The target is a bacterial protein containing a NifU C-terminal domain, a fold associated with iron-sulfur cluster assembly. The sequence used here may be a single domain of that protein.

Target sequence: MEPYDLLEACKKAISEYVEPSLQMDGGRIEVAGLDGKILQVRLLGTCGSCPSAVRAVLFGIEEELRKHLPEIDFVEAIP

The site spans a helical surface and the strands and loops beside it. The helical part offers Val54, Arg55, Phe59, Glu62 and Arg66, while the rest includes Asp35, Ile38 and the stretch from Asp73 to Ala77.

The binder is a nanobody, starting from this sequence: DVQLQASGGGSVQAGGSLRLSCVASQNLDDDYGMGWYRQVPGSQRERVALIRNGRTNYAGSVEGRFTISRDNAKNSIYLQMNNLKPEDSAVYYCRAQLLVPYWGQGTQVTVSS

Here is the predicted structure of the unmutated complex.
Amino acid sequence: MEPYDLLEACKKAISEYVEPSLQMDGGRIEVAGLDGKILQVRLLGTCGSCPSAVRAVLFGIEEELRKHLPEIDFVEAIP
Amino acid sequence: DVQLQASGGGSVQAGGSLRLSCVASQNLDDDYGMGWYRQVPGSQRERVALIRNGRTNYAGSVEGRFTISRDNAKNSIYLQMNNLKPEDSAVYYCRAQLLVPYWGQGTQVTVSS
């Protein structure tokens, strides 16, 4: 098996399964890094400006990401 | 806004146990990620254990020895620390985070050989 890079797998999954829905609502997401099994992201655009929207978006992202990458434990927003 | 108060630290011999507690100043729902970090002087804080919506994450160095739990009725999380080792000695901080992290004051854990 070629070297597995969990961060790159997360970036691909975000791009393929998460970003299209966010962009339809005017949101953007930036992968900031990976801390073990915790993916760190920045939420930008309309999804980054309202705390209650950020909450719903963040947990939707986490749920979708875990469908494709079950080894990820959490997704955390950073500024 | 959210205040966290950690307690339960102390000195124990290697192989011993301690239970840390952290009480939040207000009711935090399960969407808040809560957990424990620890810090030795001269190093950065290191993640020890996290809990959110019933799902847990542990640092590899503590897995199997430490257990995080949450009691929403008491606005509290706990860290049960078993089979303690000298390298577990640190100041332990609790954290609560939905978007912005809130930190407690810290409680000292000292494990002697």
């Amino acid at each position: 098996m070629e070297p597995y890079d969990l961060l790159e797998a997360c970036k691909k999954a975000i791009s393929e399964y998460v970003e299209p829905s966010l962009q339809m609502d005017g949101g953007r997401i930036e992968v900031a890094g990976l801390d073990g099994k915790i993916l760190q992201v920045r939420l930008l655009g309309t999804c980054g400006s309202c705390p209650s929207a950020v909450r719903a978006v963040l947990f939707g992202i986490e749920e979708e990401l875990r469908k494709h990458l079950p080894e990820i434990d959490f997704v955390e927003a950073i500024p | 806004d959210v205040q966290l108060q950690a307690s339960g630290g102390g000195s124990v011999q290697a192989g011993g146990s301690l239970r840390l507690s952290c009480v939040a100043s207000q009711n935090l729902d399960d969407d808040y990620g809560m957990g424990w970090y620890r810090q030795v002087p001269g190093s950065q804080r290191e993640r020890v254990a996290l809990i959110r919506n019933g799902r847990t994450n542990y640092a590899g160095s503590v897995e199997g020895r430490f257990t995080i739990s949450r009691d929403n009725a008491k606005n509290s999380i706990y860290l049960q620390m078993n089979n303690l080792k000298p390298e577990d000695s640190a100041v332990y901080y609790c954290r609560a985070q939905l978007l912005v992290p809130y930190w407690g004051q810290g409680t000292q854990v000292t494990v002697s050989s």

Residues are numbered sequentially along each chain, not by an antibody scheme, and both chains happen to have an Arg55. All structures are computed, and every verdict on binding comes from a prediction about the interface, not from a measurement. Each mutant is built on, and compared with, the best design so far, called the incumbent.

## Isoleucine at 95

What happens when R95I removes a charge from CDR3? The predicted effect is negative. The binder's Arg95 forms a salt bridge with the target's Glu76, which isoleucine cannot do. Losing that pairing may be the cause, but the mutant yields no reliable model to check, and the starting design stays.

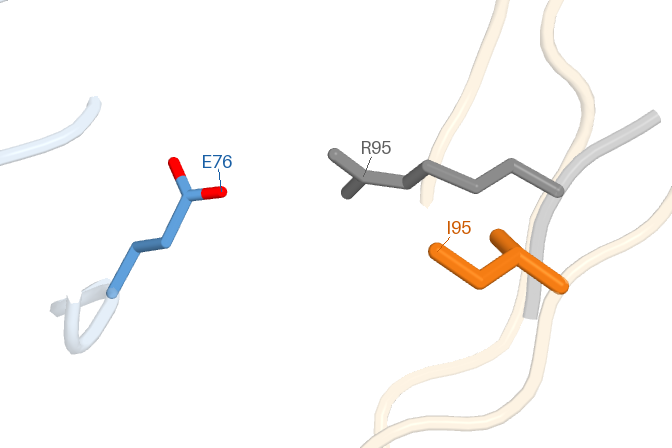
R95I beside the target's Glu76, with the old side chain in gray, the new one in orange and target residues in blue. These views use one predicted model apiece and draw its polar contacts as dashes; some don't hold up in repeat predictions, and the text doesn't count them.

## A change in each CDR

How does D31G+R55L+L98P fare? It is predicted to impair binding. In the incumbent, Asp31 in CDR1 and Leu98 in CDR3 both lie against the target's Arg55 and Phe59, with Asp31 also making a salt bridge to that arginine. The binder's own Arg55, in CDR2, touches the target's Arg66 and Phe74. Glycine and leucine remove charges and proline constrains the backbone, but the mutant's placement is uncertain and no single substitution can be blamed.

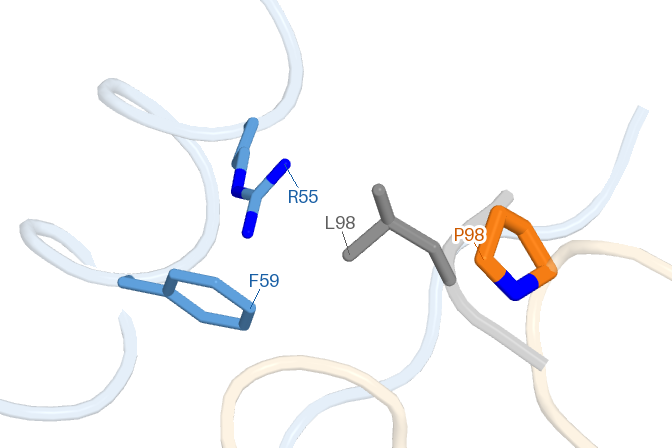
L98P near the target's Arg55 and Phe59, with the mutant laid onto the incumbent's pose.

## Positions 29, 52 and 55

What about D29E+R52S+R55M? Here the predicted effect is strongly negative, and no dependable pose emerges. Glutamate keeps the charge with which CDR1's Asp29 pairs with the target's Arg55, whereas both CDR2 arginines lose theirs. The binder's Arg52 rests on the target's Phe59 and Phe74, forms a salt bridge with Glu62 and hydrogen-bonds to the Val75 backbone. Serine is too short to do all this, making it a plausible suspect.

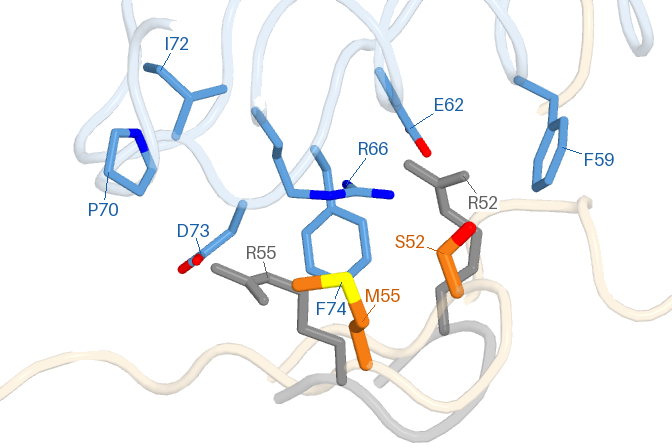
R52S and R55M with target residues including Phe59, Glu62, Arg66 and Phe74.

## Two rings in CDR2

Does L50F+R52H suit the site? It is predicted to impair binding severely. The binder's Leu50 sits against the target's Ile38 and Phe74, a greasy patch that might accept a ring. Histidine, however, lacks the reach and steady charge that Arg52 brings to the target's Glu62. That explanation is tentative, since the substitutions come together and the mutant cannot be placed with confidence.

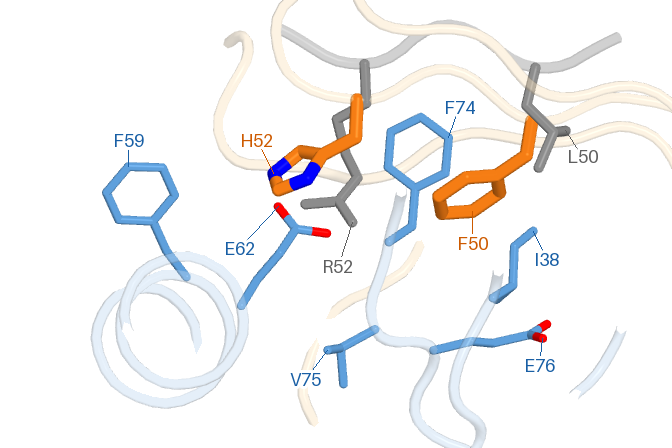
L50F and R52H with target residues including Ile38, Phe59, Glu62 and Phe74.

## Hydrophobic residues at 52 and 55

Can R52W+R55I stand in for the two CDR2 arginines? The predicted effect is again strongly negative. Both new side chains could in principle cover the target's Phe74, but neither can pair with its Glu62, and no trustworthy pose results. Every mutant that replaces the binder's Arg52 has fallen far behind, suggesting that its mix of length and charge matters, though it is never changed alone.

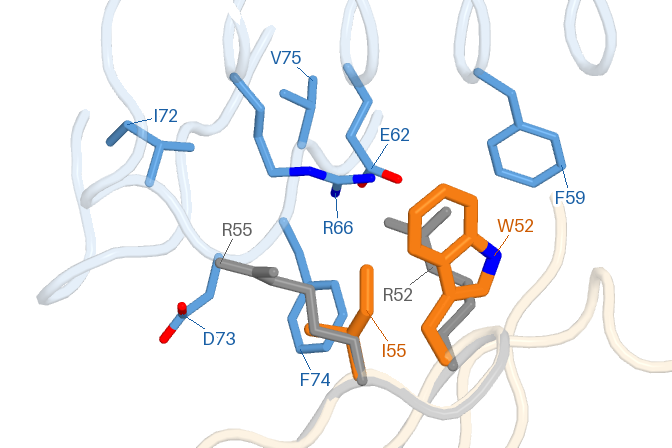
R52W and R55I near the target's Phe59, Glu62, Arg66 and Phe74, with the mutant laid onto the incumbent's pose.

## Positions 56 and 99

What does T56S+L99F do? Predicted binding is essentially unchanged, so the starting design remains the incumbent. In CDR2, Thr56 only grazes the target's Asp73 and Phe74, and serine grazes just the latter. In CDR3, Phe99 keeps leucine's contact with the target's Val54 and also reaches Ala77. The larger side chain seems to fit, but the pair brings no net benefit.

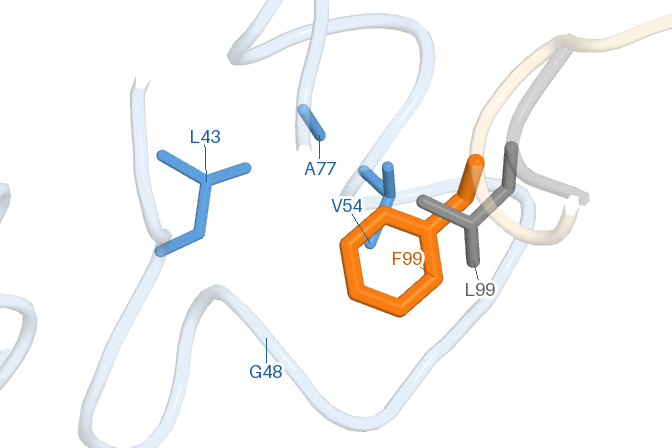
L99F with the target's Leu43, Gly48, Val54 and Ala77.

## Larger side chains in CDR2 and CDR3

How does the site respond to L50W+N53R+Q97Y? The predicted effect is positive, and all three substitutions enter the incumbent. Trp50 covers the target's Ile38 and Phe74 as leucine did, but with a broader surface. Arg53 reaches the target's Phe59, where asparagine had no lasting contact. Tyr97 keeps glutamine's hydrogen bond to the target's Ala77 backbone and adds packing against Glu76 and Ala77.

Elsewhere, the target's Glu76 trades its salt bridge with Arg95 for one with the binder's framework Arg47, and the binder's Asp31 stops packing against the target's Arg55. Fuller coverage of the site probably explains the gain, but this mutant cannot divide the credit.

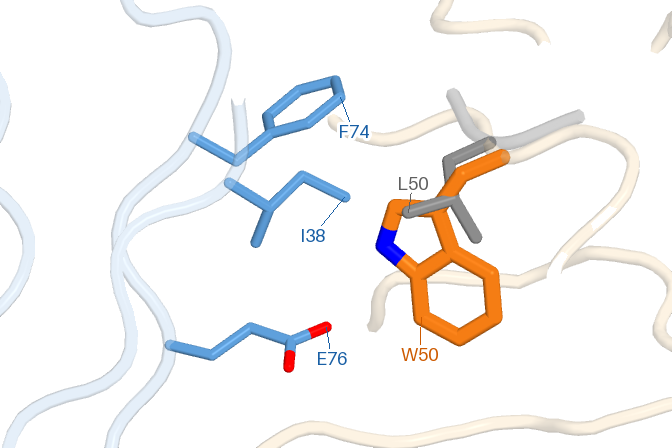
L50W with the target's Ile38, Phe74 and Glu76.

## Serine at 31

What follows from D31S alone? This CDR1 substitution is predicted to impair binding, and Asp31 stays. Serine still touches the target's Arg55 and Phe59, but the salt bridge to that arginine becomes a hydrogen bond. The binder's Arg55 also shifts, gaining a salt bridge with the target's Glu63 and leaving Asp73. A neutral hydroxyl appears to be a poorer partner than a carboxylate for the target's Arg55.

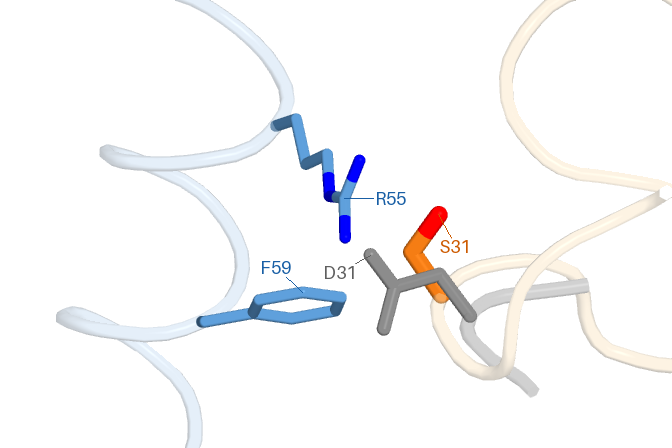
D31S with the target's Arg55 and Phe59.

## Positions 29 and 101

And D29G+P101E, in CDR1 and CDR3? The pair is predicted to improve binding and is carried forward. Glycine gives up Asp29's salt bridge with the target's Arg55, and position 101 makes no steady contact as either proline or glutamate. Meanwhile, the binder's Asp31 packs against the target's Arg55 again, and Arg95 regains its salt bridge with the target's Glu76. Altered loop flexibility may let these neighbors settle, but the substituted residues' own contacts do not explain the gain.

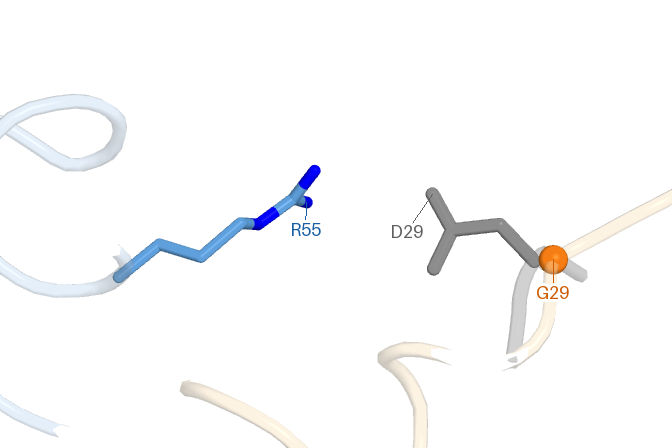
D29G beside the target's Arg55.

## Histidine at 55

Is R55H a useful change to CDR2? Its predicted effect is negative. The binder's Arg55 lies near the target's Arg66, a like charge, so histidine might seem a relief. Yet arginine also packs against the target's Asp73 and hydrogen-bonds to its backbone, while histidine keeps only the Arg66 and Phe74 contacts. The longer reach apparently outweighs any repulsion, and arginine stays.

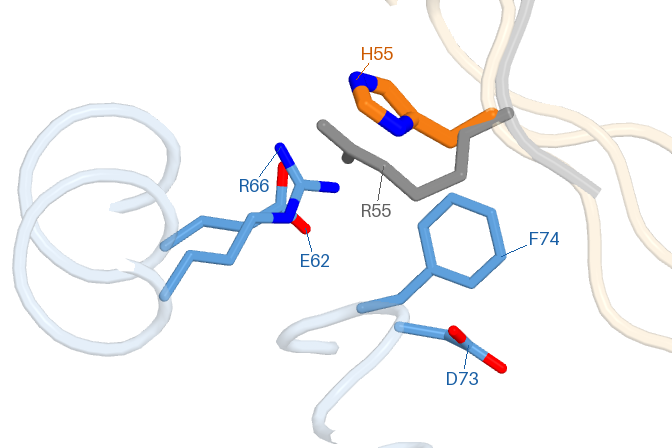
R55H with the target's Glu62, Arg66, Asp73 and Phe74.

## Isoleucine at 50, arginine at 97

Where does W50I+Y97R stand? It is predicted to impair binding. Ile50 touches the target's Phe74 but no longer Ile38. Arg97 preserves the hydrogen bond to the target's Ala77 backbone, but loses tyrosine's packing and forms no salt bridge with nearby Glu76. The binder's Arg47 also lets go of Glu76. Reduced coverage at either position could account for the result.

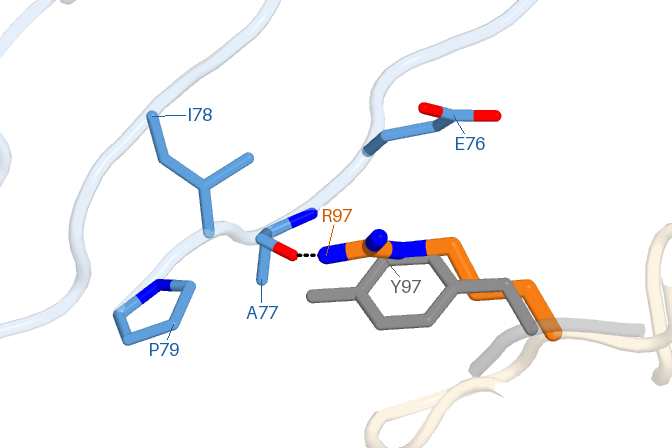
Y97R with the target's Glu76, Ala77, Ile78 and Pro79.

## Leucine at 50

What if W50L alone restores the original CDR2 residue? The predicted effect is strongly negative. Leucine still touches the target's Ile38 and Phe74, yet two salt bridges disappear: binder Asp31 to target Arg55, and binder Arg47 to target Glu76. This isolates the value of Trp50 in the incumbent. Its bulk may hold the nanobody in an orientation that lets other pairs form.

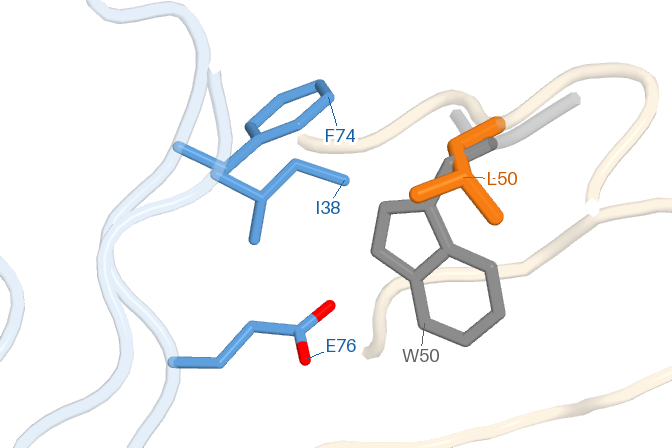
W50L with the target's Ile38, Phe74 and Glu76.

## Positions 32, 97 and 98

What comes of Y32F+Y97F+L98D? It is predicted to impair binding greatly. In CDR3, Asp98 gains a salt bridge with the target's Arg55, but the binder's Asp31 loses its hold on that residue, perhaps through competition. Phe97 still lies against the target's Glu76 and Ala77 but lacks the backbone hydrogen bond, and CDR1's position 32 loses its faint contact with the target's Arg55. The binder's Arg52 also loses its bond to the target's Val75 backbone. One new salt bridge does not seem to repay these losses.

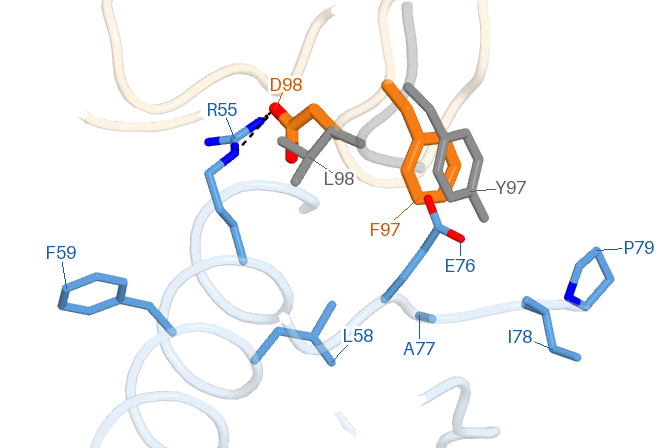
Y97F and L98D with target residues including Arg55, Phe59, Glu76 and Ala77.

## Glycine at 95

Can CDR3 accommodate R95G? The predicted effect is sharply negative, with no credible pose. Like isoleucine earlier, glycine cannot pair with the target's Glu76. That salt bridge comes and goes among the incumbents, however, so the binder's Arg95 may also help support its own loop.

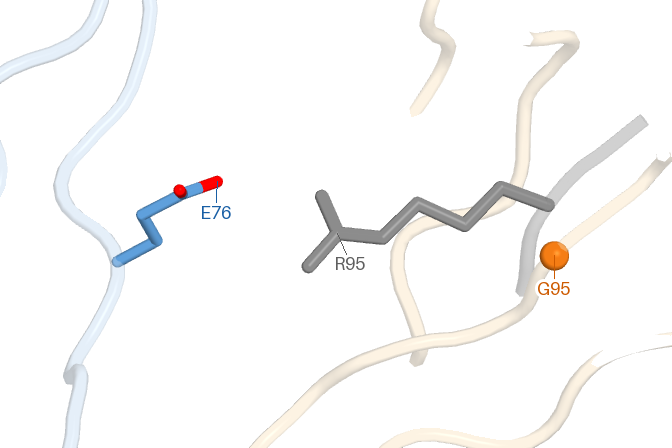
R95G beside the target's Glu76.

## Tyrosine at 55, serine at 99

How does R55Y+L99S compare? A large negative effect is predicted, and the mutant's position on the target is unresolved. Tyrosine replaces the CDR2 arginine that reaches the target's Asp73 backbone, while serine removes the hydrophobic CDR3 side chain lying on the target's Pro51 and Val54. Either loss could be responsible.

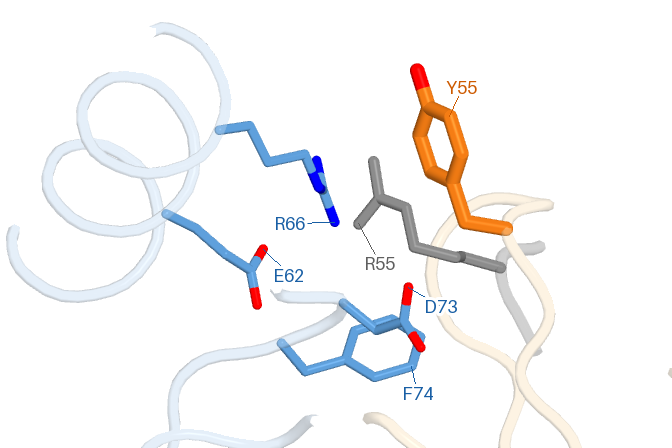
R55Y with the target's Glu62, Arg66, Asp73 and Phe74.

## Tyrosine at 57

What does N57Y do in CDR2? It is predicted to improve binding and joins the incumbent. Asn57 touches the target's Ile38, Asp73 and Phe74 and hydrogen-bonds to Asp73. Tyrosine gives up that bond but keeps the packing and extends it to the target's Gly36 and Lys37. The ring's wider coverage seems to be worth more than the polar contact.

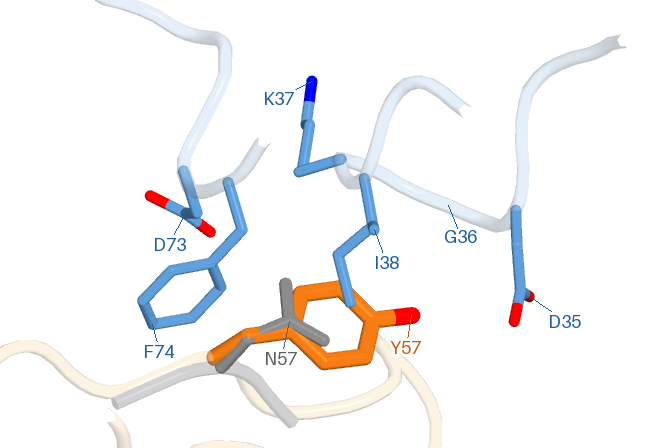
N57Y with the target's Asp35, Gly36, Lys37, Ile38, Asp73 and Phe74.

## The resulting design

The best design overall carries D29G+L50W+N53R+N57Y+Q97Y+P101E. It is predicted to bind far better than the starting nanobody, and its interface is modelled with confidence.

Final sequence: DVQLQASGGGSVQAGGSLRLSCVASQNLGDDYGMGWYRQVPGSQRERVAWIRRGRTYYAGSVEGRFTISRDNAKNSIYLQMNNLKPEDSAVYYCRAYLLVEYWGQGTQVTVSS

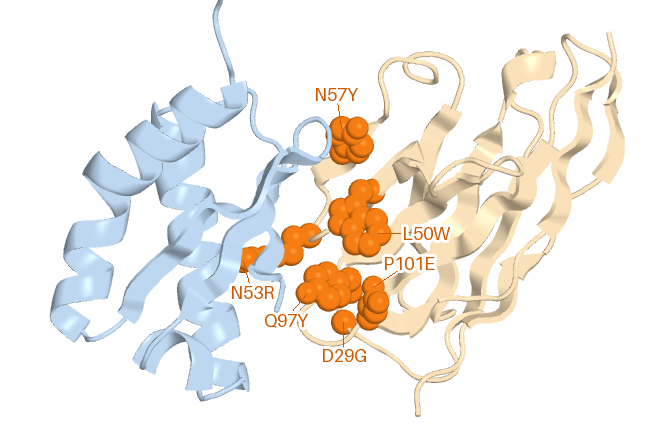
The whole final complex, with the target in pale blue, the binder in pale orange and side chains that differ from the start as orange spheres.

## What the predictions favor

The predictions favor large aromatic side chains over the target's Ile38 and Phe74, with single substitutions supporting both Trp50 and Tyr57. They also favor the binder's Asp31 opposite the target's Arg55, a long arginine at binder position 55 to reach the target's Asp73, and Arg95 in CDR3, although its salt bridge is not a steady feature of the final model.

Evidence from combined substitutions supports keeping Arg52 for the target's Glu62 and Val75 backbone, Tyr97 for its Glu76 and Ala77, and hydrophobic residues at binder positions 98 and 99 against the helix. The binder's Arg53 on Phe59, and its Arg47 paired with Asp35 and Glu76, complete the modelled interface, though neither is tested alone.

The predictions argue against shrinking Trp50, neutralizing Asp31 or replacing the arginines at binder positions 52, 55 and 95. They also caution against judging a design by one salt bridge, since on this target a design can gain one and fall behind, or give one up and move ahead.